Side-chain swaps in a minibinder against DndE

The surface this binder covered on DndE, a DNA sulfur modification protein from Campylobacterota, was mostly helical, with phenylalanines, leucines and valines lying among charged residues and neighboring loops. The binder, a 64-residue miniprotein, met it with its second and third helices and a short tail. All structures here were computed, as was every verdict on whether a swap helped, hurt or made no difference; nothing was measured.

Target sequence: MIRTTQDIENYIYPLSKMLNLENEPKWVILRFMINISLSLEQPYEEEKIESFDGKEYRLEQITGEGKGSEDFTKLFWDMIEVFDDKTITSKRQLEENLQKHIIRGYLILKTSLKHDSNIFEFLGQDF

Starting binder sequence: MTSEEILKRMEELAKNEDLTPEELQEFVELLKEMAKKGEDALEEAKRYFRIAKKRIIRLMFLER

Predicted starting complex, target first:
């Protein structure tokens, strides 16, 4: 299971509106957070999280495993290994790393994406 | 593939405005191959990926 904080859960809907994705499932918004985190030039540094007081998601919801063209399992696995200089050998390790990237992606977006920002201009910035 | 061949292909993919899902997967596999080689060129390969990141996010979320 992949777990979130309440702060992340509270941010999903506002972010979905900014992205014109308000009709999509919540895990699509979490995938966006993962992609923001994996676009950072720095490897993920371990951050201590005291409480996971949000919701739980199945790995298959986040990755799209078994969904054909919407299955991003290999993409996320390969991106984590490349950008974080890690070896992932199990689905449990994939879950743990995706959970951490959700948290970092949230923090990047919360601090850097202004309410009135053009999303394509934001994506062109170094973060 | 050699590091030079990988970089040339990644440059071609980075310029493609209409990446397909198959081309996106190829891009990531080439990046992973470069990382496995442990070549000095890995940072150049990452630069090509960052150039394409806007299109990658667009493919996954905004133009599905």
């Amino acid at each position: 299971m992949i777990r979130t904080t309440q702060d992340i859960e509270n941010y999903i809907y506002p972010l979905s509106k900014m992205l014109n994705l308000e009709n999509e499932p919540k895990w699509v918004i979490l995938r966006f957070m993962i992609n923001i985190s994996l676009s950072l030039e720095q490897p993920y540094e371990e951050e201590k999280i005291e409480s996971f007081d949000g919701k739980e998601y199945r790995l298959e919801q986040i990755t799209g495993e078994g969904k054909g063209s919407e299955d991003f399992t290999k993409l996320f696995w390969d991106m984590i290994e490349v950008f974080d200089d890690k070896t992932i050998t199990s689905k449990r390790q994939l879950e743990e790393n995706l959970q951490k990237h959700i948290i970092r992606g949230y923090l990047i977006l919360k601090t850097s994406l202004k309410h009135d920002s053009n999303i394509f201009e934001f994506l062109g910035q170094d973060f | 593939m050699t590091s030079e061949e990988i970089l040339k292909r990644m440059e071609e993919l980075a310029k493609n405005e209409d990446l397909t899902p198959e081309e996106l997967q190829e891009f990531v596999e080439l990046l992973k191959e470069m990382a496995k080689k442990g070549e000095d060129a890995l940072e150049e390969a990452k630069r090509y990926f960052r150039i394409a990141k806007k299109r990658i996010i667009r493919l996954m979320f905004l133009e599905r």

Each step changed the binder and was compared with the parent, meaning the best design up to that point.

The first step, E29R, ranked lower and was dropped. In helix 2, E29 had formed a salt bridge with target K74. Arginine would put like charges together, a plausible cause, although the variant could not be placed reliably on the target.

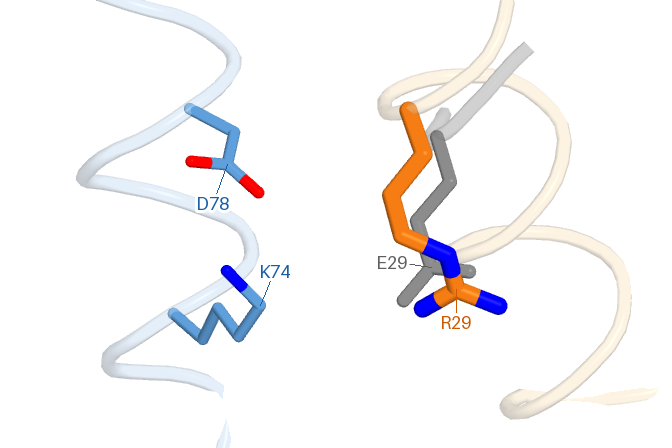
E29R near target K74 and D78, with the old side chain gray, the new one orange and target residues blue. Dashes in these pictures mark polar contacts in a single prediction; only those that persist from model to model count as bonds in the text.

M60Q ranked about level with the parent, which stayed. In helix 3, methionine had rested against target N35, F72, L75 and F76. The variant's predicted placement was too uncertain to say what glutamine did there.

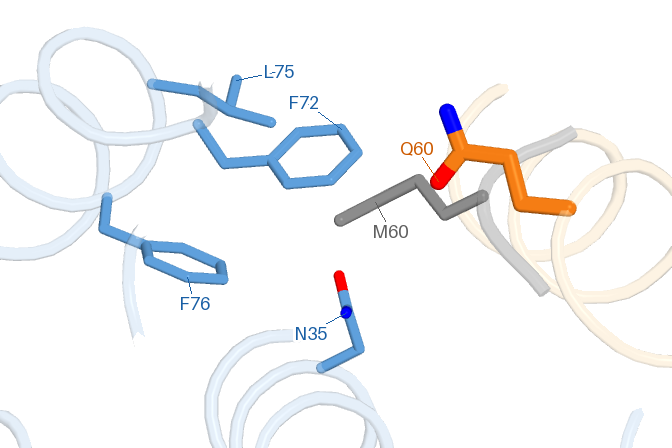
M60Q with target N35, F72, L75 and F76.

L62Y made the design far more likely to bind, by the model, and was carried forward. The tail leucine had leaned on target F120. Tyrosine kept that contact, reached target L21 and hydrogen-bonded to the backbone of target L19, while binder F61 also gained contact with target L21. A ring tipped with a hydroxyl probably suited this spot because it could serve both nonpolar side chains and an available backbone group.

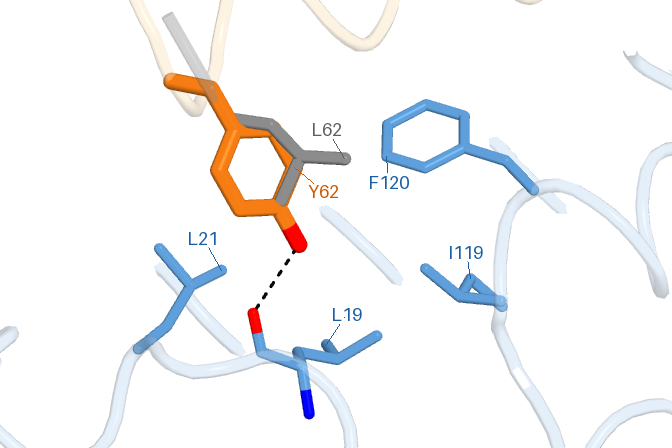
L62Y with target L19, L21, I119 and F120.

With R58L+L59Y, the modelled interaction got weaker, and the pair was discarded. Neither helix 3 position had made a lasting target contact. The new leucine met target F120, while the tyrosine only grazed target F72. These added contacts did not explain the decline.

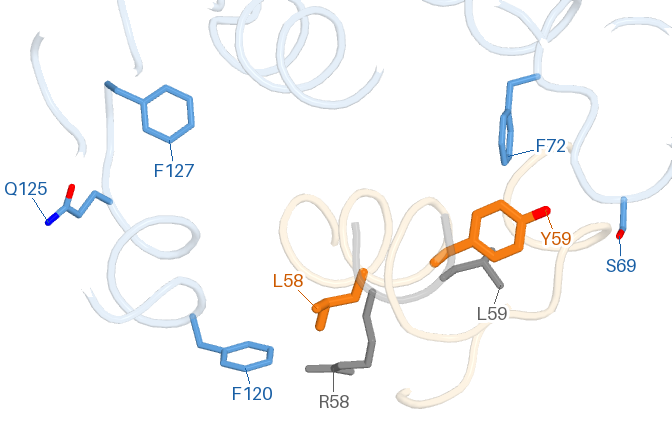
R58L+L59Y with target S69, F72, F120, Q125 and F127.

M60Q, tried on the parent carrying Y62, ranked lower and was not kept. Methionine had touched target N35, F72 and L75; glutamine hydrogen-bonded to N35 and stayed against F72, but lost L75. The polar bond apparently did not repay the loss of a nonpolar side chain.

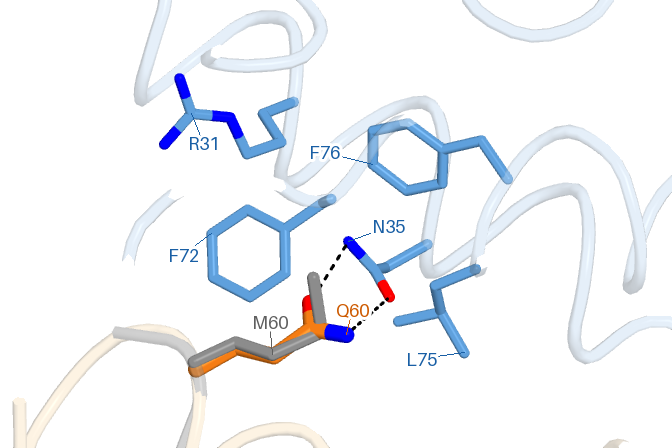
M60Q with target R31, N35, F72, L75 and F76.

P21L+E63N ranked higher and became the parent. In binder helix 2, proline had lacked a steady partner, whereas leucine lay against target S69 and F72. Binder position 63 made no consistent contact before or after. The leucine was therefore the likelier contributor, though this step did not separate the swaps.

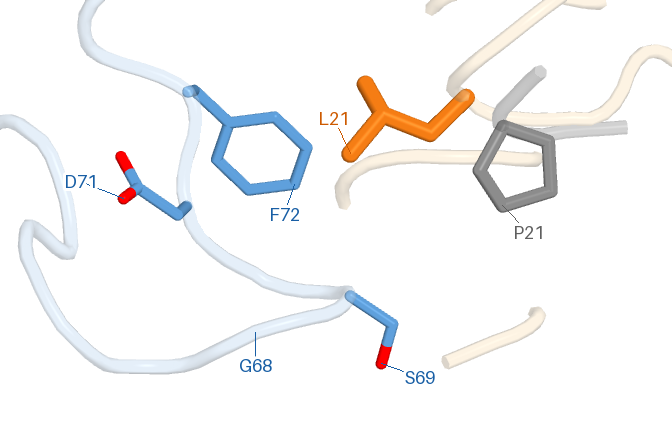
P21L with target G68, S69, D71 and F72.

On this parent, M60Q made the modelled interaction far weaker and was rejected. Methionine had nestled among target R31, N35, F72 and F76, while glutamine offered only a hydrogen bond to N35 and contact with F72. Taking an amide out of water is costly unless its polar atoms find enough partners, which may have been the difficulty.

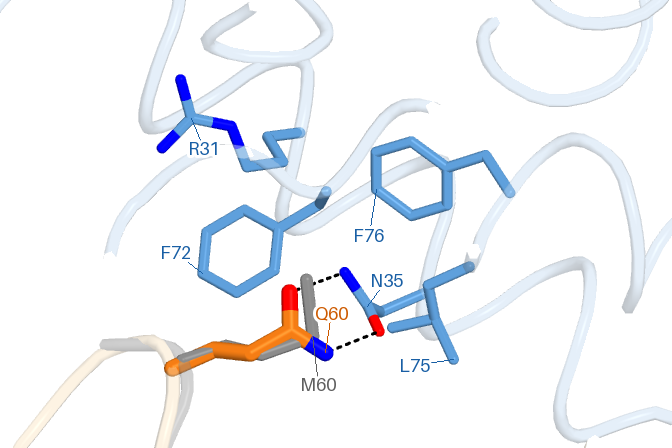
M60Q among target R31, N35, F72, L75 and F76.

L21Y+M60F left the design far less likely to bind, by the model, so the parent stood. Binder Y21 kept target F72 and traded contact with S69 for a hydrogen bond to the backbone of D71. Binder F60 touched target N35, F72, L75 and F76, losing R31. The larger rings may have fitted poorly, but neither could be blamed individually.

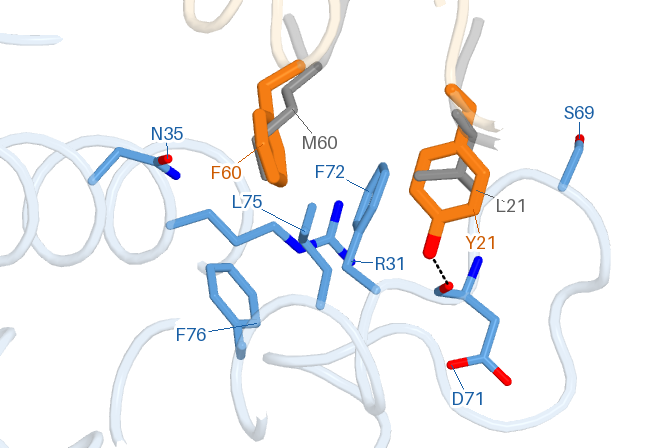
L21Y+M60F with target R31, N35, S69, D71, F72, L75 and F76.

L21A ranked lower, and the binder kept its leucine. Alanine no longer reached target F72 and only brushed S69. This single swap supported the idea that the leucine's nonpolar reach had contributed to the earlier gain.

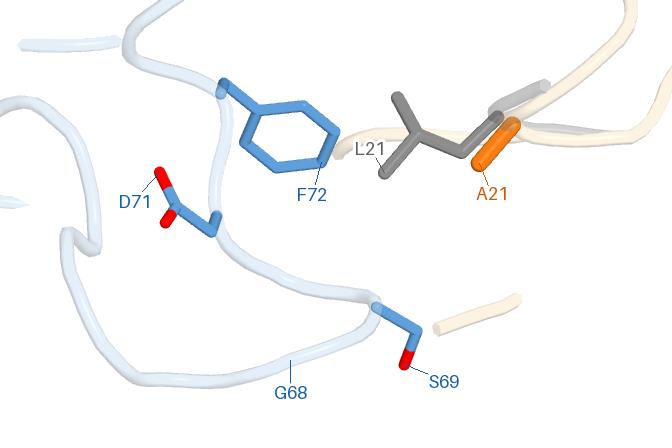
L21A with target G68, S69, D71 and F72.

K54Y weakened the modelled interaction and was set aside. The helix 3 lysine had lain along target F120 and L123 and hydrogen-bonded to the F120 backbone. Tyrosine retained only L123, perhaps because a rigid ring could not follow the flexible lysine's path.

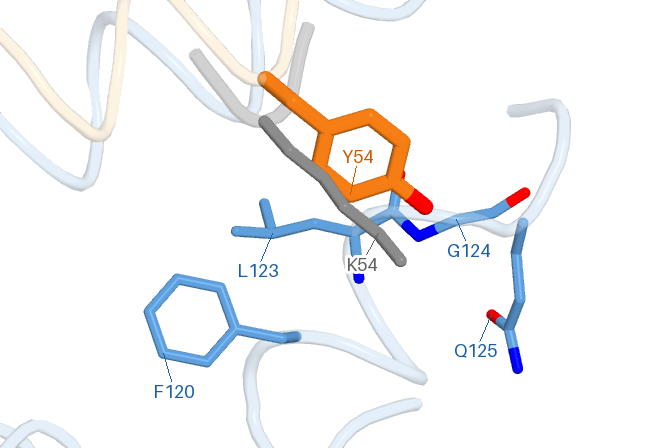
K54Y with target F120, L123, G124 and Q125.

L59Y alone strengthened the modelled interaction and joined the parent. Where leucine had made no regular contact, tyrosine settled against target F72 and hydrogen-bonded to the backbone of S69. As at binder position 62, the likely benefit came from pairing ring contact with a backbone bond. The same swap had fared worse alongside R58L on an earlier parent, so either its companion or its background could have mattered.

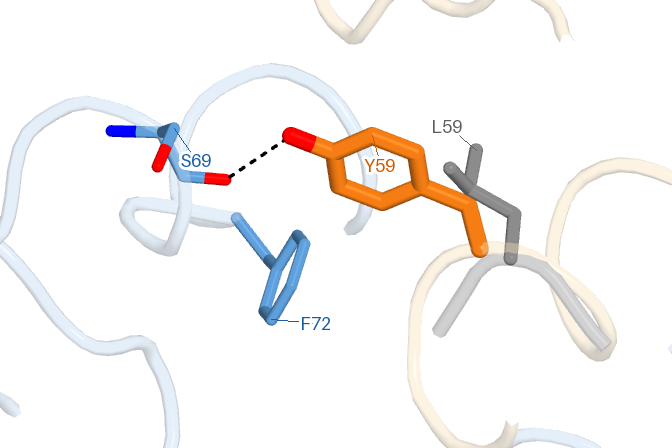
L59Y with target S69 and F72.

M60Q+F61I ranked far lower and was dropped. Glutamine again bonded to target N35, and it touched F72, L75 and F76. At binder position 61, isoleucine preserved the phenylalanine's contacts with target L21, V28 and F32 but lost R31. Since M60Q had already done harm alone, the cost of F61I, if any, remained unknown.

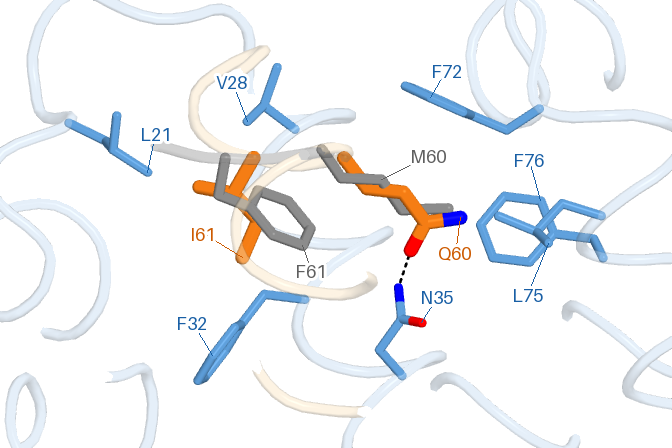
M60Q+F61I with target L21, V28, F32, N35, F72, L75 and F76.

D40E left the modelled interaction essentially unchanged, and the parent was retained. Neither acidic side chain engaged the target steadily, so the extra length presumably had little to act on.

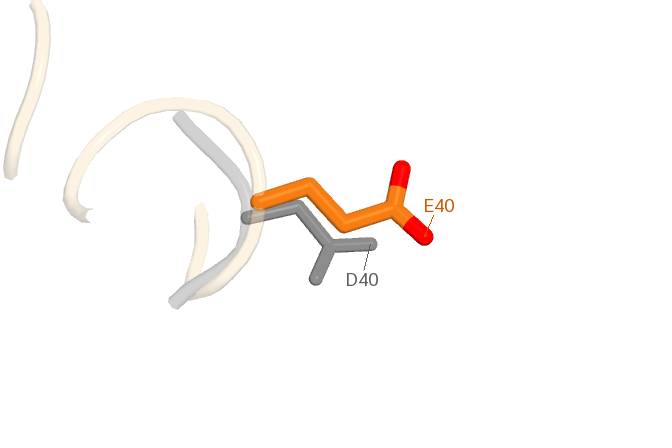
D40E, with no target residue close enough to be drawn.

M60Q alone, on the parent carrying Y59, made binding far less likely by the model and was not adopted. Methionine had contacted target F72 and F76; glutamine kept F72 and bonded to N35 but lost F76. Touching F76 had not rescued the double swap, so polarity seemed a better explanation than any single missing contact. The penalty had been absent only in the uncertain comparison with the starting design.

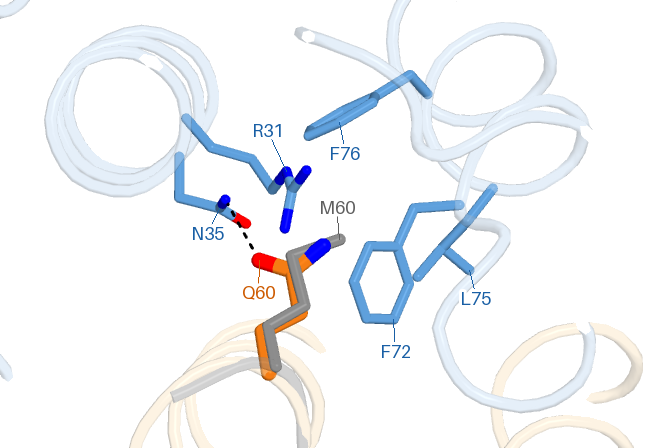
M60Q beside target R31, N35, F72, L75 and F76.

V28I+K54P ranked about the same and did not replace the parent. Binder I28 covered target L75, D78 and M79, just as valine had. By now binder K54 only skimmed target L123, G124 and Q125, and proline similarly skimmed F120 and L123. Proline usually disturbs a helix, but the lysine had less to lose than when tyrosine replaced it, which may partly explain the tolerance.

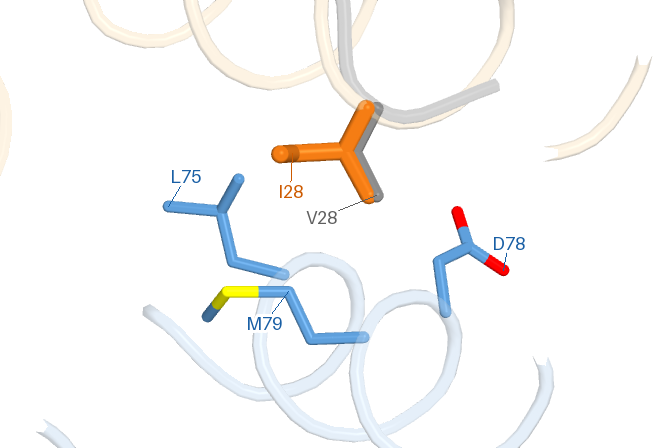
V28I with target L75, D78 and M79.

After K32T, the modelled interaction was far weaker, so lysine stayed. From helix 2, it had formed salt bridges with target D78 and E81 and rested on E81 and V82. Short, neutral threonine kept only V82, suggesting that this acidic patch called for a positive charge on a long side chain.

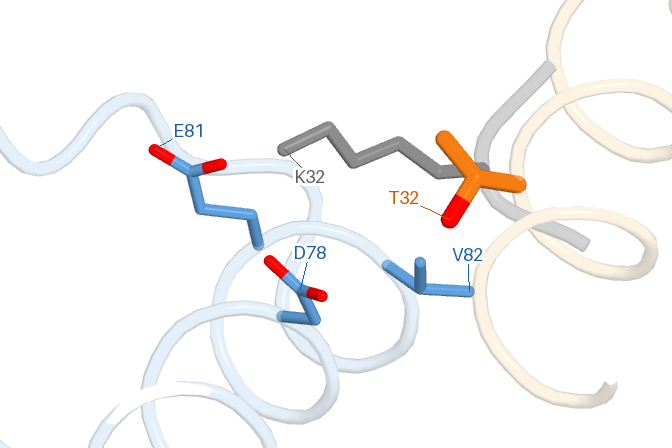
K32T with target D78, E81 and V82.

E29D+K46D was about as likely to bind as the parent, by the model, and was not carried forward. Binder D29 preserved the salt bridge with target K74 and, like glutamate, sat near the acidic D78. Binder K46 had scarcely met target E41; aspartate put a like charge near it, and binder R50 lost its bridge to E41. That rearrangement carried no evident net cost.

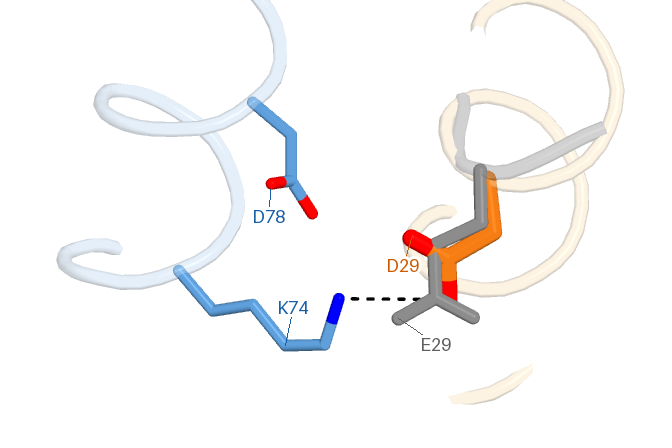
E29D with target K74 and D78.

K46L+K54R ranked lower and was discarded. Leucine exchanged a glancing contact with target E41 for a place against F83, while arginine gave up the lysine's faint contacts with target L123, G124 and Q125. Nearby, binder F49 lost target V82, binder K53 lost F83, and binder R50 lost its bridge to E41. These shifts may have outweighed the new contacts, but neither swap was tested alone.

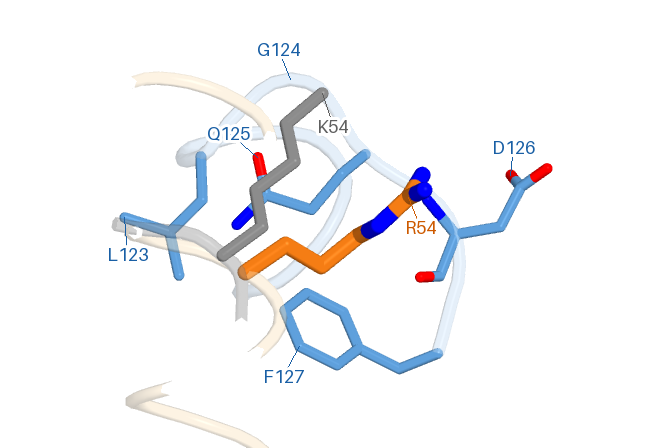
K54R with target L123, G124, Q125, D126 and F127.

F49V made little difference to the ranking, and the parent remained. The helix 3 phenylalanine had spanned target V82 and F83. Valine still reached F83, and binder R50 gained a salt bridge with target D126, so the large ring appeared dispensable.

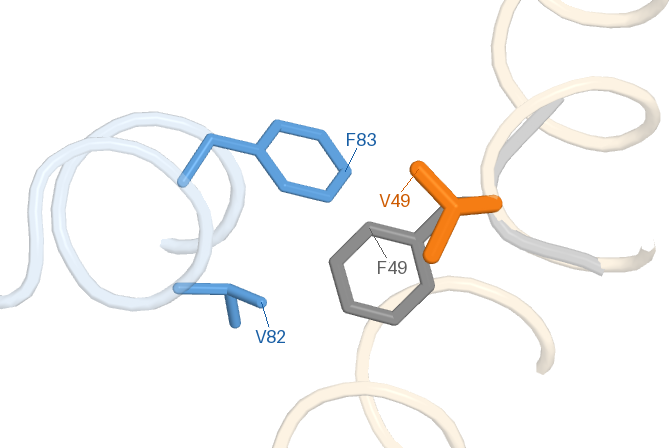
F49V with target V82 and F83.

The best design overall carried P21L+L59Y+L62Y+E63N. It ranked far higher than the start, and its interface was predicted with confidence.

Final binder sequence: MTSEEILKRMEELAKNEDLTLEELQEFVELLKEMAKKGEDALEEAKRYFRIAKKRIIRYMFYNR

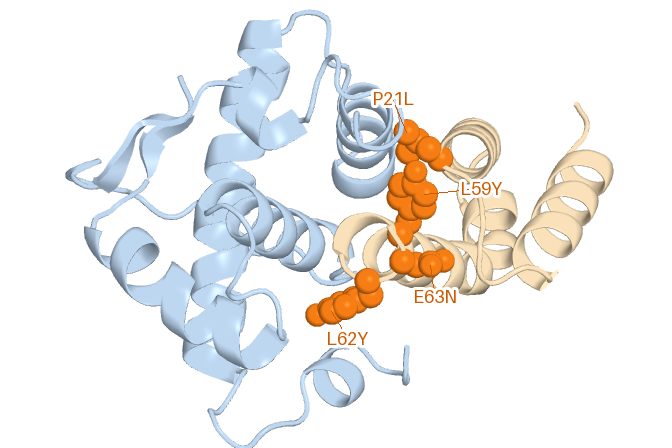
The whole final complex, with the target pale blue, the binder pale orange and side chains that differ from the start as orange spheres.

Against this target, the predictions favored nonpolar cover around target F72, supplied by leucine at binder position 21, tyrosine at 59 and methionine at 60. They favored tyrosines at binder positions 59 and 62, where each ring met a hydrophobic surface and the residue bonded to the target backbone, at S69 and L19 respectively. Binder F61 occupied the patch around target V28 and F32, though its contribution was never isolated. The preferred charges were lysine at binder position 32, facing target D78 and E81, and an acid at 29, facing target K74.

Binder positions 40 and 49 tolerated the swaps tried. The predictions argued against glutamine at binder position 60 despite its hydrogen bond, and against threonine at 32, alanine at 21, tyrosine at 54, aromatic rings at 21 and 60 together and, less certainly, a positive charge at 29.